User: The target is a PA domain-containing protein from Actinomycetota.

Target sequence: MASQALVGKVGTVITAIRGGERAGEVRLMLGGMAHYYLAYAATAIAAGAQILVINNRGARQIDVEPWPVEEGS

Starting minibinder: SAARVDYARLLRLPDKREAARELVREVRRAGGSPEDVVIFLRIAYPVVRALRREGLAEARRKAEEIFEEKKKGPFDPERLAEFRRAVDAYLDEQ

Computed backbone of the complex, before any changes:
Amino acid sequence: MASQALVGKVGTVITAIRGGERAGEVRLMLGGMAHYYLAYAATAIAAGAQILVINNRGARQIDVEPWPVEEGS
Amino acid sequence: SAARVDYARLLRLPDKREAARELVREVRRAGGSPEDVVIFLRIAYPVVRALRREGLAEARRKAEEIFEEKKKGPFDPERLAEFRRAVDAYLDEQ
Repeated sequence: MASQALVGKVGTVITAIRGGERAGEVRLMLGGMAHYYLAYAATAIAAGAQILVINNRGARQIDVEPWPVEEGS
Repeated sequence: SAARVDYARLLRLPDKREAARELVREVRRAGGSPEDVVIFLRIAYPVVRALRREGLAEARRKAEEIFEEKKKGPFDPERLAEFRRAVDAYLDEQ
């Protein structure tokens, strides 16, 4: 059963998300360790951008939305 | 103000991924924080899942359990009450 504990985590796009059902890759820092997930979004999200996890599809696939920080980090 | 988030409407959307994306967008437009999104989704997902798998009585029990837990935490009680009203309104329609 896919855990929804990832929902609400913030992460960084590593491989650009192209939108639609074309996955990119994001990095989440969980317990101080990097974990990598295939990530989907409705629109394209560039590498380096901050994102918020909005759903866990299971099998290390997640849905994300942009969540830019004020300072542009 | 005009930027208030209609949490009950978001619960009624049939596609939970679309609902979550719209929630993020609306919370940002309203000047809210990621915590608002996180806390709402951590309530909404288990409640809707319980509704679908176990039925209305279990969904209400799950909601009560979660809201009692969140009341003990540091999250804004006014926002939490707003979430409670939205969840109750949604469940009353079921």

Reply: Every structure and binding effect here is a computer prediction rather than a measurement.

User: The first step changes the binder by p.Arg21Glu. What happens?

Reply: Predicted affinity is far lower, so the starting design stays. Binder Arg21, on helix 2, lies against target Ala42, Ile54 and Glu65 and forms a salt bridge with Glu65. The variant has no reliable pose, probably because attraction to Glu65 turns into repulsion.

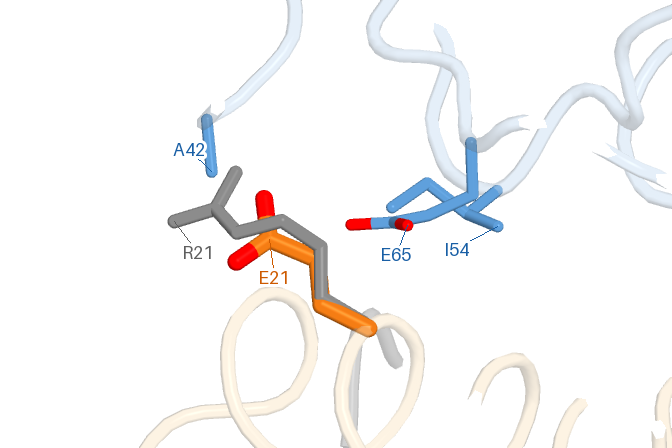
Binder p.Arg21Glu, with the old side chain gray, the new one orange, and target Ala42, Ile54 and Glu65 blue. Only one of the repeated predictions is pictured each time, with dashes for its possible hydrogen bonds; the description keeps to bonds found in a majority of the models.

User: What about p.Arg21Asp?

Reply: This is also expected to hurt badly, and it is dropped. No convincing complex emerges. Aspartate is short and negative, so it presumably gives up arginine's packing along with the bridge to target Glu65.

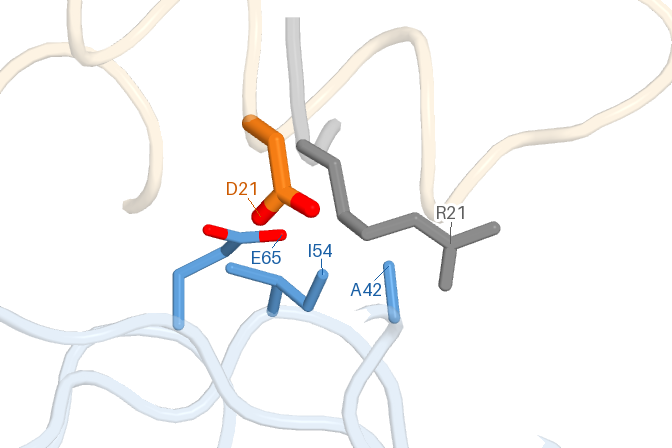
Binder p.Arg21Asp, overlaid on the earlier pose, with target Ala42, Ile54 and Glu65.

User: And p.Ala20Gly, next door?

Reply: It is predicted to be tolerated, with no real gain, so the starting design stands. Alanine rests on target Ile54, which glycine only grazes. New contacts may compensate, including binder Leu41 against Ile54 and a hydrogen bond from binder Lys16 to target Asn55, though binder Val37 leaves target Trp67.

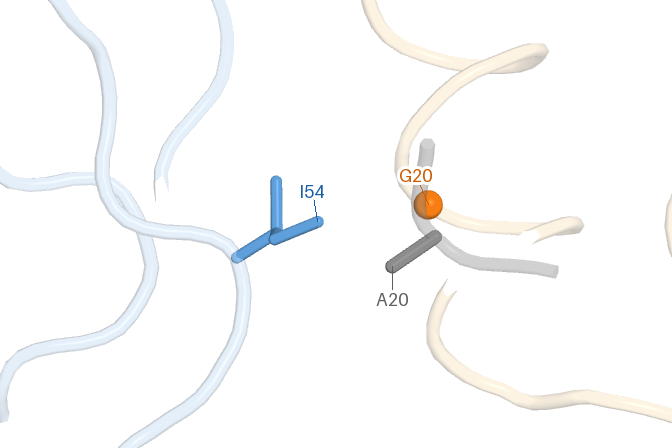
Binder p.Ala20Gly beside target Ile54.

User: What do p.Val24Ala, p.Ser33Thr and p.Val38Ala do together?

Reply: They are predicted to stabilize the complex greatly, giving the best design so far. On helix 2, Ala24 keeps valine's contact with target Glu65 but loses Trp67. On helix 3, Ala38 eases off target Gly8, while loop residue 33 still skims target Trp67. Binder Arg21 gains a hydrogen bond to the backbone of target Val64, and binder Arg25 and Pro34 settle against target Glu65 and Val10, respectively. Smaller side chains may let the helices seat better, but no single change can be credited.

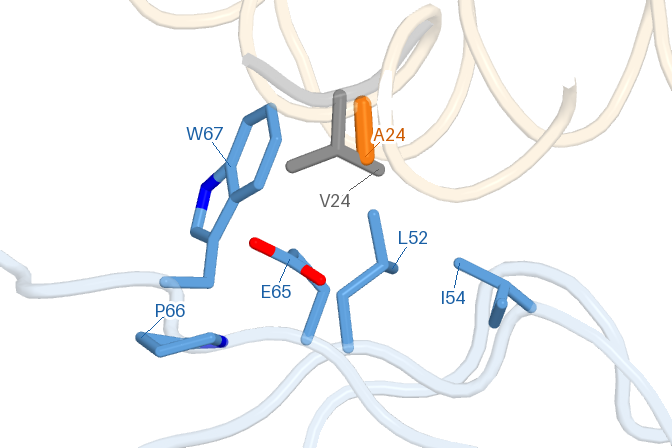
Binder p.Val24Ala near target Leu52, Ile54, Glu65 and Trp67.

User: From there, how do p.Ala24Phe, p.Arg25Glu and p.Arg42Ala fare?

Reply: The variant is predicted to bind much more weakly and is set aside. Beforehand, binder Ala24 touches target Glu65, Arg25 pairs with its charge, and binder Arg42 hydrogen-bonds to the target backbone at Ala5 and Val7. Afterwards the pose is uncertain, possibly through crowding and repulsion around Glu65.

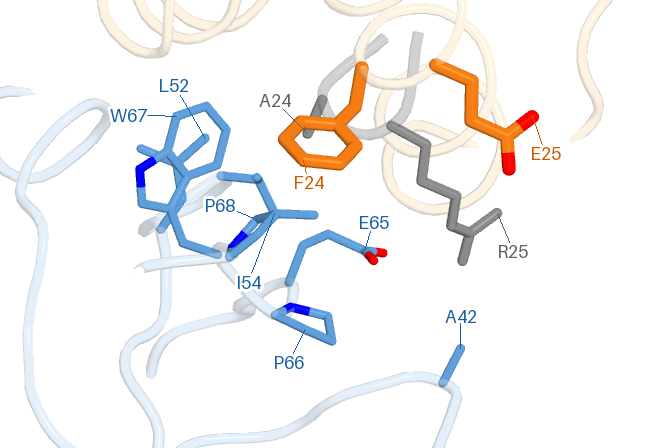
Binder p.Ala24Phe and p.Arg25Glu near target Ile54, Glu65 and Trp67.

User: What does p.Val37Asp do?

Reply: It is predicted to be severely damaging, so valine stays. From helix 3, Val37 nestles against target Leu52 and Trp67, whereas the aspartate variant cannot be placed reliably. Burying a charge on that hydrophobic patch is probably too costly.

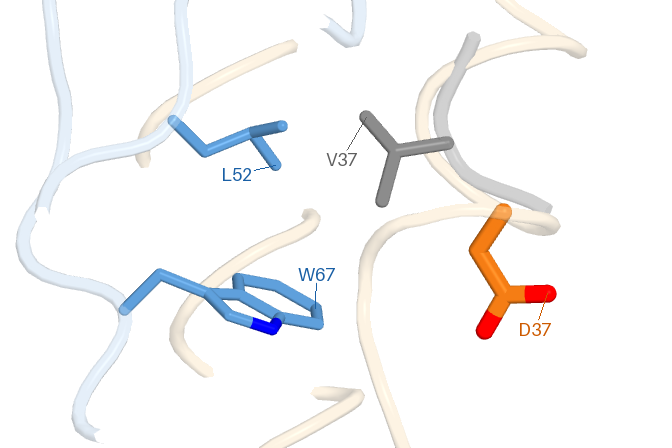
Binder p.Val37Asp, overlaid on the earlier pose, with target Leu52 and Trp67.

User: How about p.Arg17Gln, p.Arg21Met and p.Pro34Tyr?

Reply: Predicted affinity is much lower, and none is kept. Both arginines form salt bridges with target Asp63, and the proline fits against target Val10, Leu52 and Trp67. The variant lacks a clear pose, which could reflect lost charge, tyrosine's bulk or both.

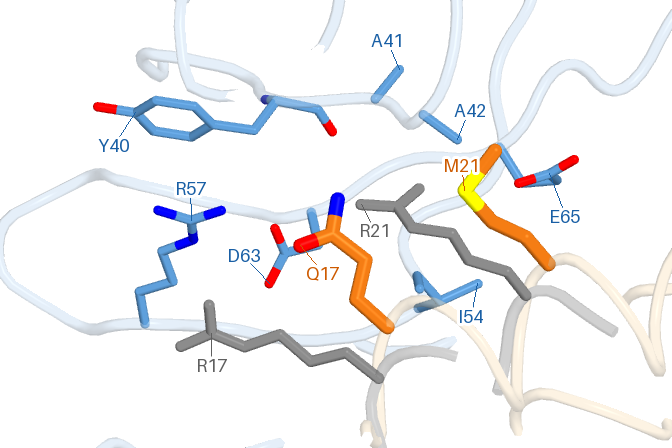
Binder p.Arg21Met and p.Arg17Gln, overlaid on the earlier pose, with target Arg57, Asp63 and Glu65.

User: What if p.Ala20Gly is made on the current design?

Reply: Here it is expected to help, and this becomes the best design so far. Contact with target Ile54 again fades, while binder Arg17 now presses against target Asp63 and binder Arg42 against target Ala5. Removing the methyl group may allow a closer fit in this already trimmed interface.

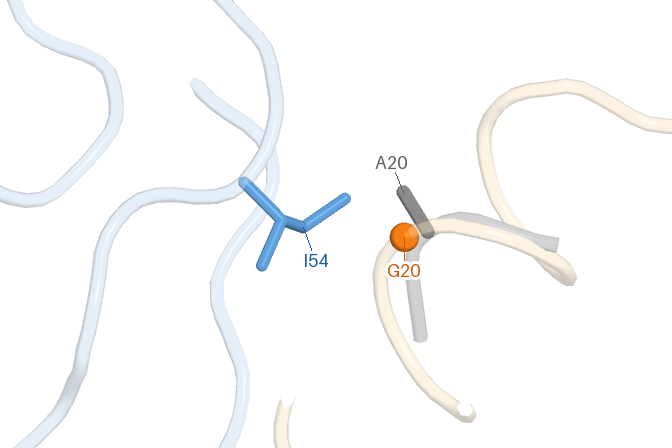
Binder p.Ala20Gly next to target Ile54.

User: What comes of p.Arg17Thr, p.Gly20Met and p.Arg21Trp?

Reply: They are predicted to destabilize the complex strongly and are discarded. Thr17 touches target Asp63, Met20 reaches target Ile54 and Asn55, and Trp21 covers arginine's old site, keeping the hydrogen bond to target Val64. However, the replaced arginines' salt bridges to target Asp63 and Glu65 vanish, suggesting that extra packing cannot substitute for charge pairing here.

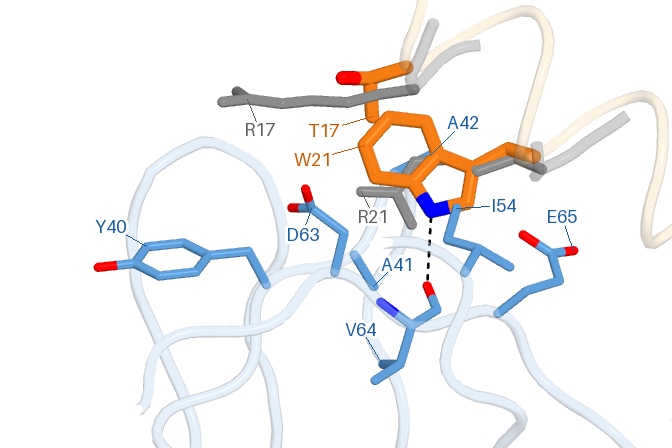
Binder p.Arg21Trp and p.Arg17Thr with target Ile54, Asp63, Val64 and Glu65.

User: And p.Arg21Ile alone?

Reply: That is expected to hurt greatly, so arginine remains. Isoleucine still meets target Ile54 and Glu65, but offers no salt bridge to Asp63 or Glu65 and no hydrogen bond to Val64. Hydrophobic contact alone appears insufficient.

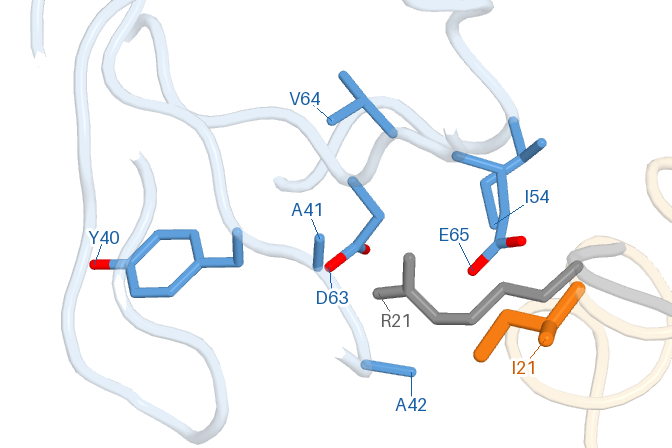
Binder p.Arg21Ile with target Ile54, Asp63, Val64 and Glu65.

User: The next step combines p.Lys16Phe, p.Thr33Ser and p.Arg49Thr. What is the result?

Reply: The variant is predicted to bind more weakly and is not carried forward. Lys16 brushes target Gln4 and Asn55, and Arg49 leans on target Met1, but neither replacement holds a lasting contact. Binder residue 33 remains marginal, and binder Arg28 loses its hydrogen bond to target Pro68. Any of these losses may contribute.

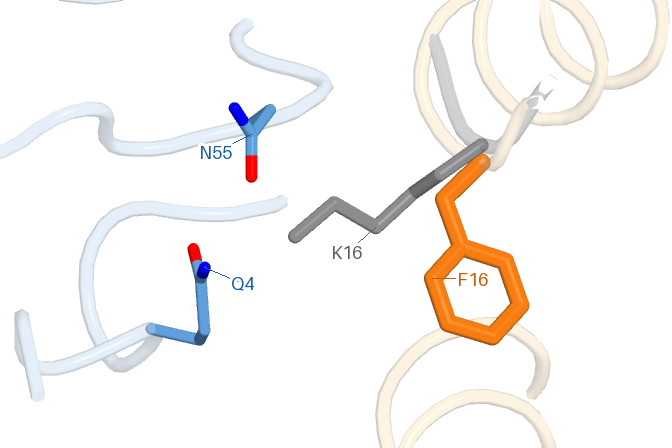
Binder p.Lys16Phe near target Gln4 and Asn55.

User: What about p.Arg42Lys with p.Tyr90Phe?

Reply: The pair is predicted to be advantageous, making this the best design so far. The contacts do not explain why. On helix 3, Lys42 gives up arginine's hydrogen bonds to target Ala5 and Val7 and merely skims the surface. Position 90, on helix 5, has no persistent target contact either way.

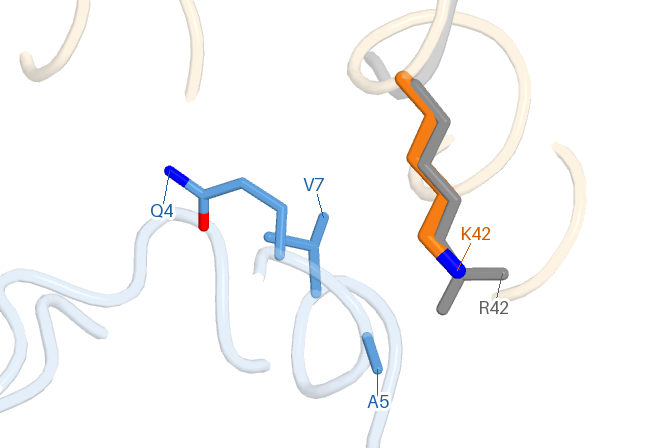
Binder p.Arg42Lys near target Gln4, Ala5 and Val7.

User: How do p.Arg21Glu, p.Arg28Glu and p.Phe90Tyr compare with that?

Reply: They are predicted to be highly damaging and are dropped. Arg21 now bonds to the target backbone at Tyr40 and Val64 and pairs with Asp63, while Arg28, on helix 2, lies over target Trp67 and Pro68. The variant has no dependable pose, plausibly because glutamates suit this acidic surface poorly.

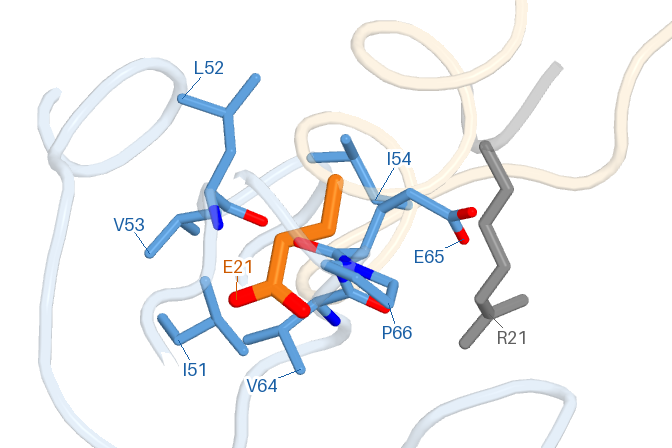
Binder p.Arg21Glu, overlaid on the earlier pose, with target Ile54, Val64 and Glu65.

User: What happens with p.Arg21Lys?

Reply: Predicted affinity is lower, so arginine stays. Lysine touches target Ala42 and Glu65 but loses the Asp63 salt bridge and the backbone hydrogen bonds. Binder Arg25 also leaves Glu65, while binder Arg17 finds the target's Gly20, Glu21 and Ala42. Positive charge alone seems insufficient: arginine's broad guanidinium group can engage several partners at once.

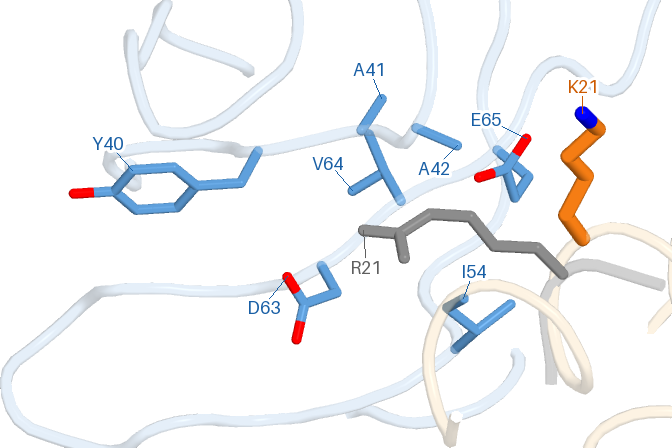
Binder p.Arg21Lys with target Tyr40, Ala42, Asp63, Val64 and Glu65.

User: And p.Arg21Pro, p.Arg28Tyr and p.Ala38Leu?

Reply: This set is expected to hurt severely and is rejected. Its placement is unresolved. Proline cannot reproduce arginine's bonds and may distort helix 2, tyrosine may disturb the contact with target Pro68, and leucine may crowd target Val7 and Gly8, which alanine just brushes.

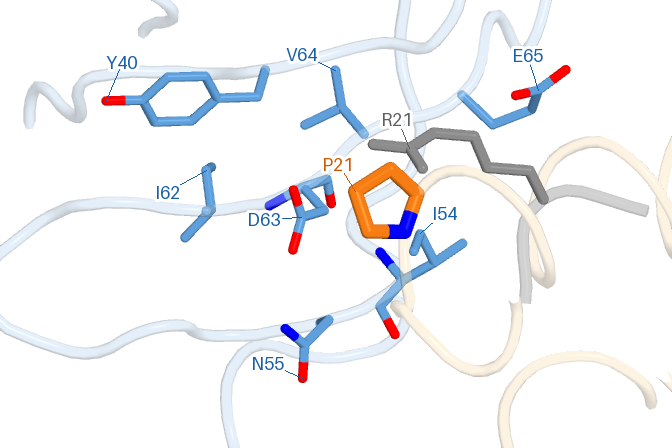
Binder p.Arg21Pro, overlaid on the earlier pose, with target Tyr40, Asp63 and Val64.

User: What follows from p.Arg21Lys, p.Pro34Asp and p.Lys42Arg?

Reply: The variant is predicted to bind far more weakly and is not kept. No trustworthy pose emerges. Lys21 alone carries a smaller penalty, so the other changes probably add to it, perhaps by putting a charge where proline meets target Val10, Leu52 and Trp67.

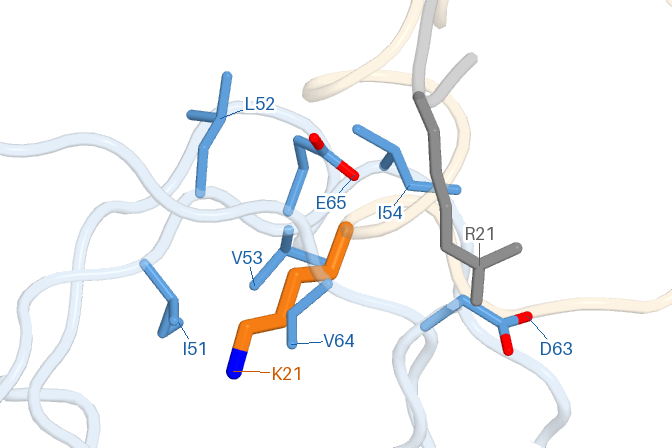
Binder p.Arg21Lys, overlaid on the earlier pose, with target Ile54, Asp63 and Glu65.

User: How about p.Arg21Glu, p.Tyr45Leu and p.Arg49Glu?

Reply: Together they are predicted to destabilize the complex greatly, so none is adopted. Glu21 still touches target Ile54 but loses arginine's polar bonds and sits near the like charge of target Glu65. On helix 3, Leu45 loses tyrosine's hydrogen bond to the Ile54 backbone, and Glu49 lets go of target Met1.

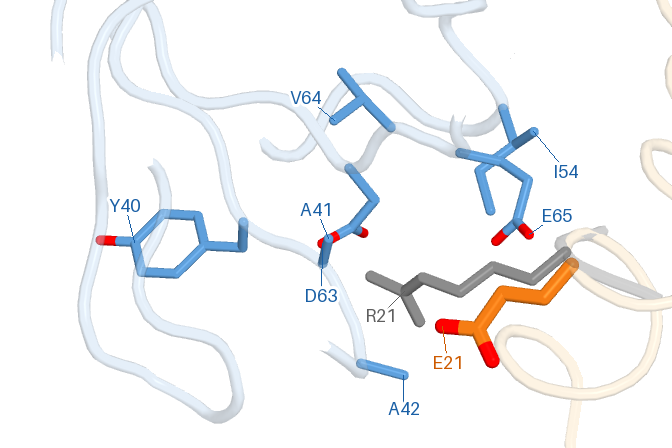
Binder p.Arg21Glu with target Ile54, Asp63 and Glu65.

User: What do p.Arg21Leu and p.Val37Ser do?

Reply: Predicted affinity is far lower, and both are discarded. The binding mode becomes uncertain. Leucine cannot pair with target Asp63, and small, polar serine probably covers target Leu52 and Trp67 less well than valine.

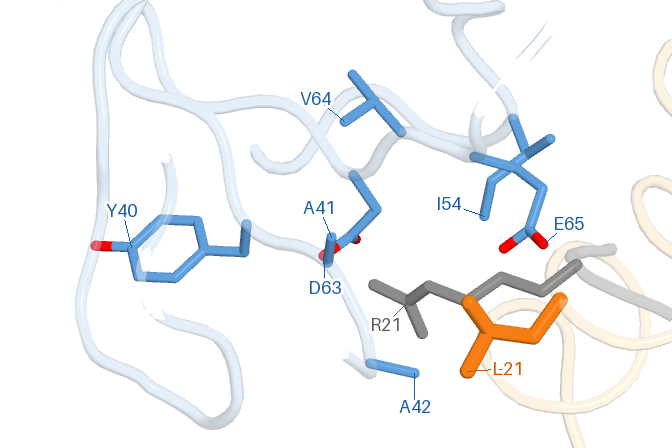
Binder p.Arg21Leu, overlaid on the earlier pose, with target Tyr40, Asp63 and Val64.

User: And p.Arg17Asp, p.Arg21Phe and p.Arg28Ser?

Reply: They are predicted to be very damaging, leaving the best design so far unchanged. The variant has no credible pose. It removes arginines that engage target Asp63, Trp67 and Pro68, and binder Asp17 may also repel Asp63.

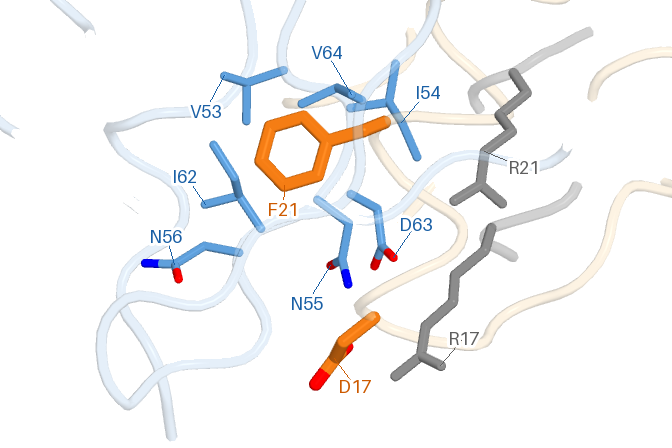
Binder p.Arg21Phe and p.Arg17Asp, overlaid on the earlier pose, with target Ile54, Asn55 and Asp63.

User: Which design is best overall?

Reply: The one carrying p.Ala20Gly, p.Val24Ala, p.Ser33Thr, p.Val38Ala, p.Arg42Lys and p.Tyr90Phe, which is predicted to bind much more tightly than the start and has a confidently modelled interface.

Its sequence: SAARVDYARLLRLPDKREAGRELAREVRRAGGTPEDVAIFLKIAYPVVRALRREGLAEARRKAEEIFEEKKKGPFDPERLAEFRRAVDAFLDEQ

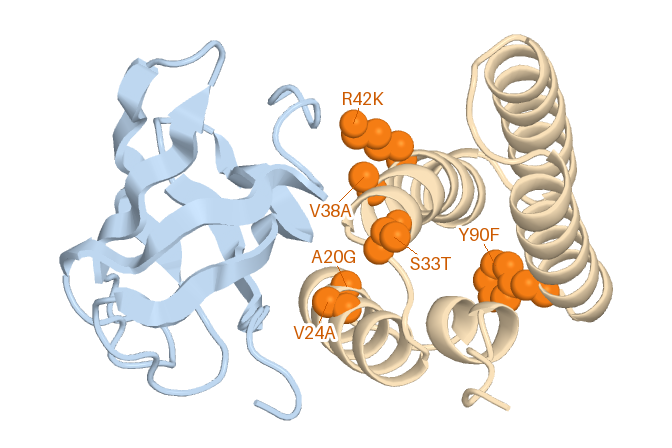
The final complex, with the target pale blue, the binder pale orange and side chains that differ from the start as orange spheres.

User: What does this target want from a binder?

Reply: Above all, the predictions favor arginine at binder position 21, pairing with target Asp63 and bonding to the target backbone at Tyr40 and Val64. Even lysine falls short. Binder Arg17 and Arg25 add salt bridges to target Asp63 and Glu65, and binder Arg28 covers target Trp67 and Pro68, though these arginines are only ever changed in combinations.

Nonpolar side chains, as in binder Pro34 and Val37, are favored against target Leu52 and Trp67. Binder Leu41 adds packing against target Val7 and Ile54, binder Tyr45 bonds to the Ile54 backbone, and binder Arg49 touches target Met1. Small residues appear to suit binder positions 20, 24 and 38, although the glycine's benefit depends on context and the alanines arrive as part of a group.

The predictions argue against replacing binder Arg21, placing acidic residues opposite target Asp63 and Glu65, or putting a charge on the target's hydrophobic patch at Leu52 and Trp67.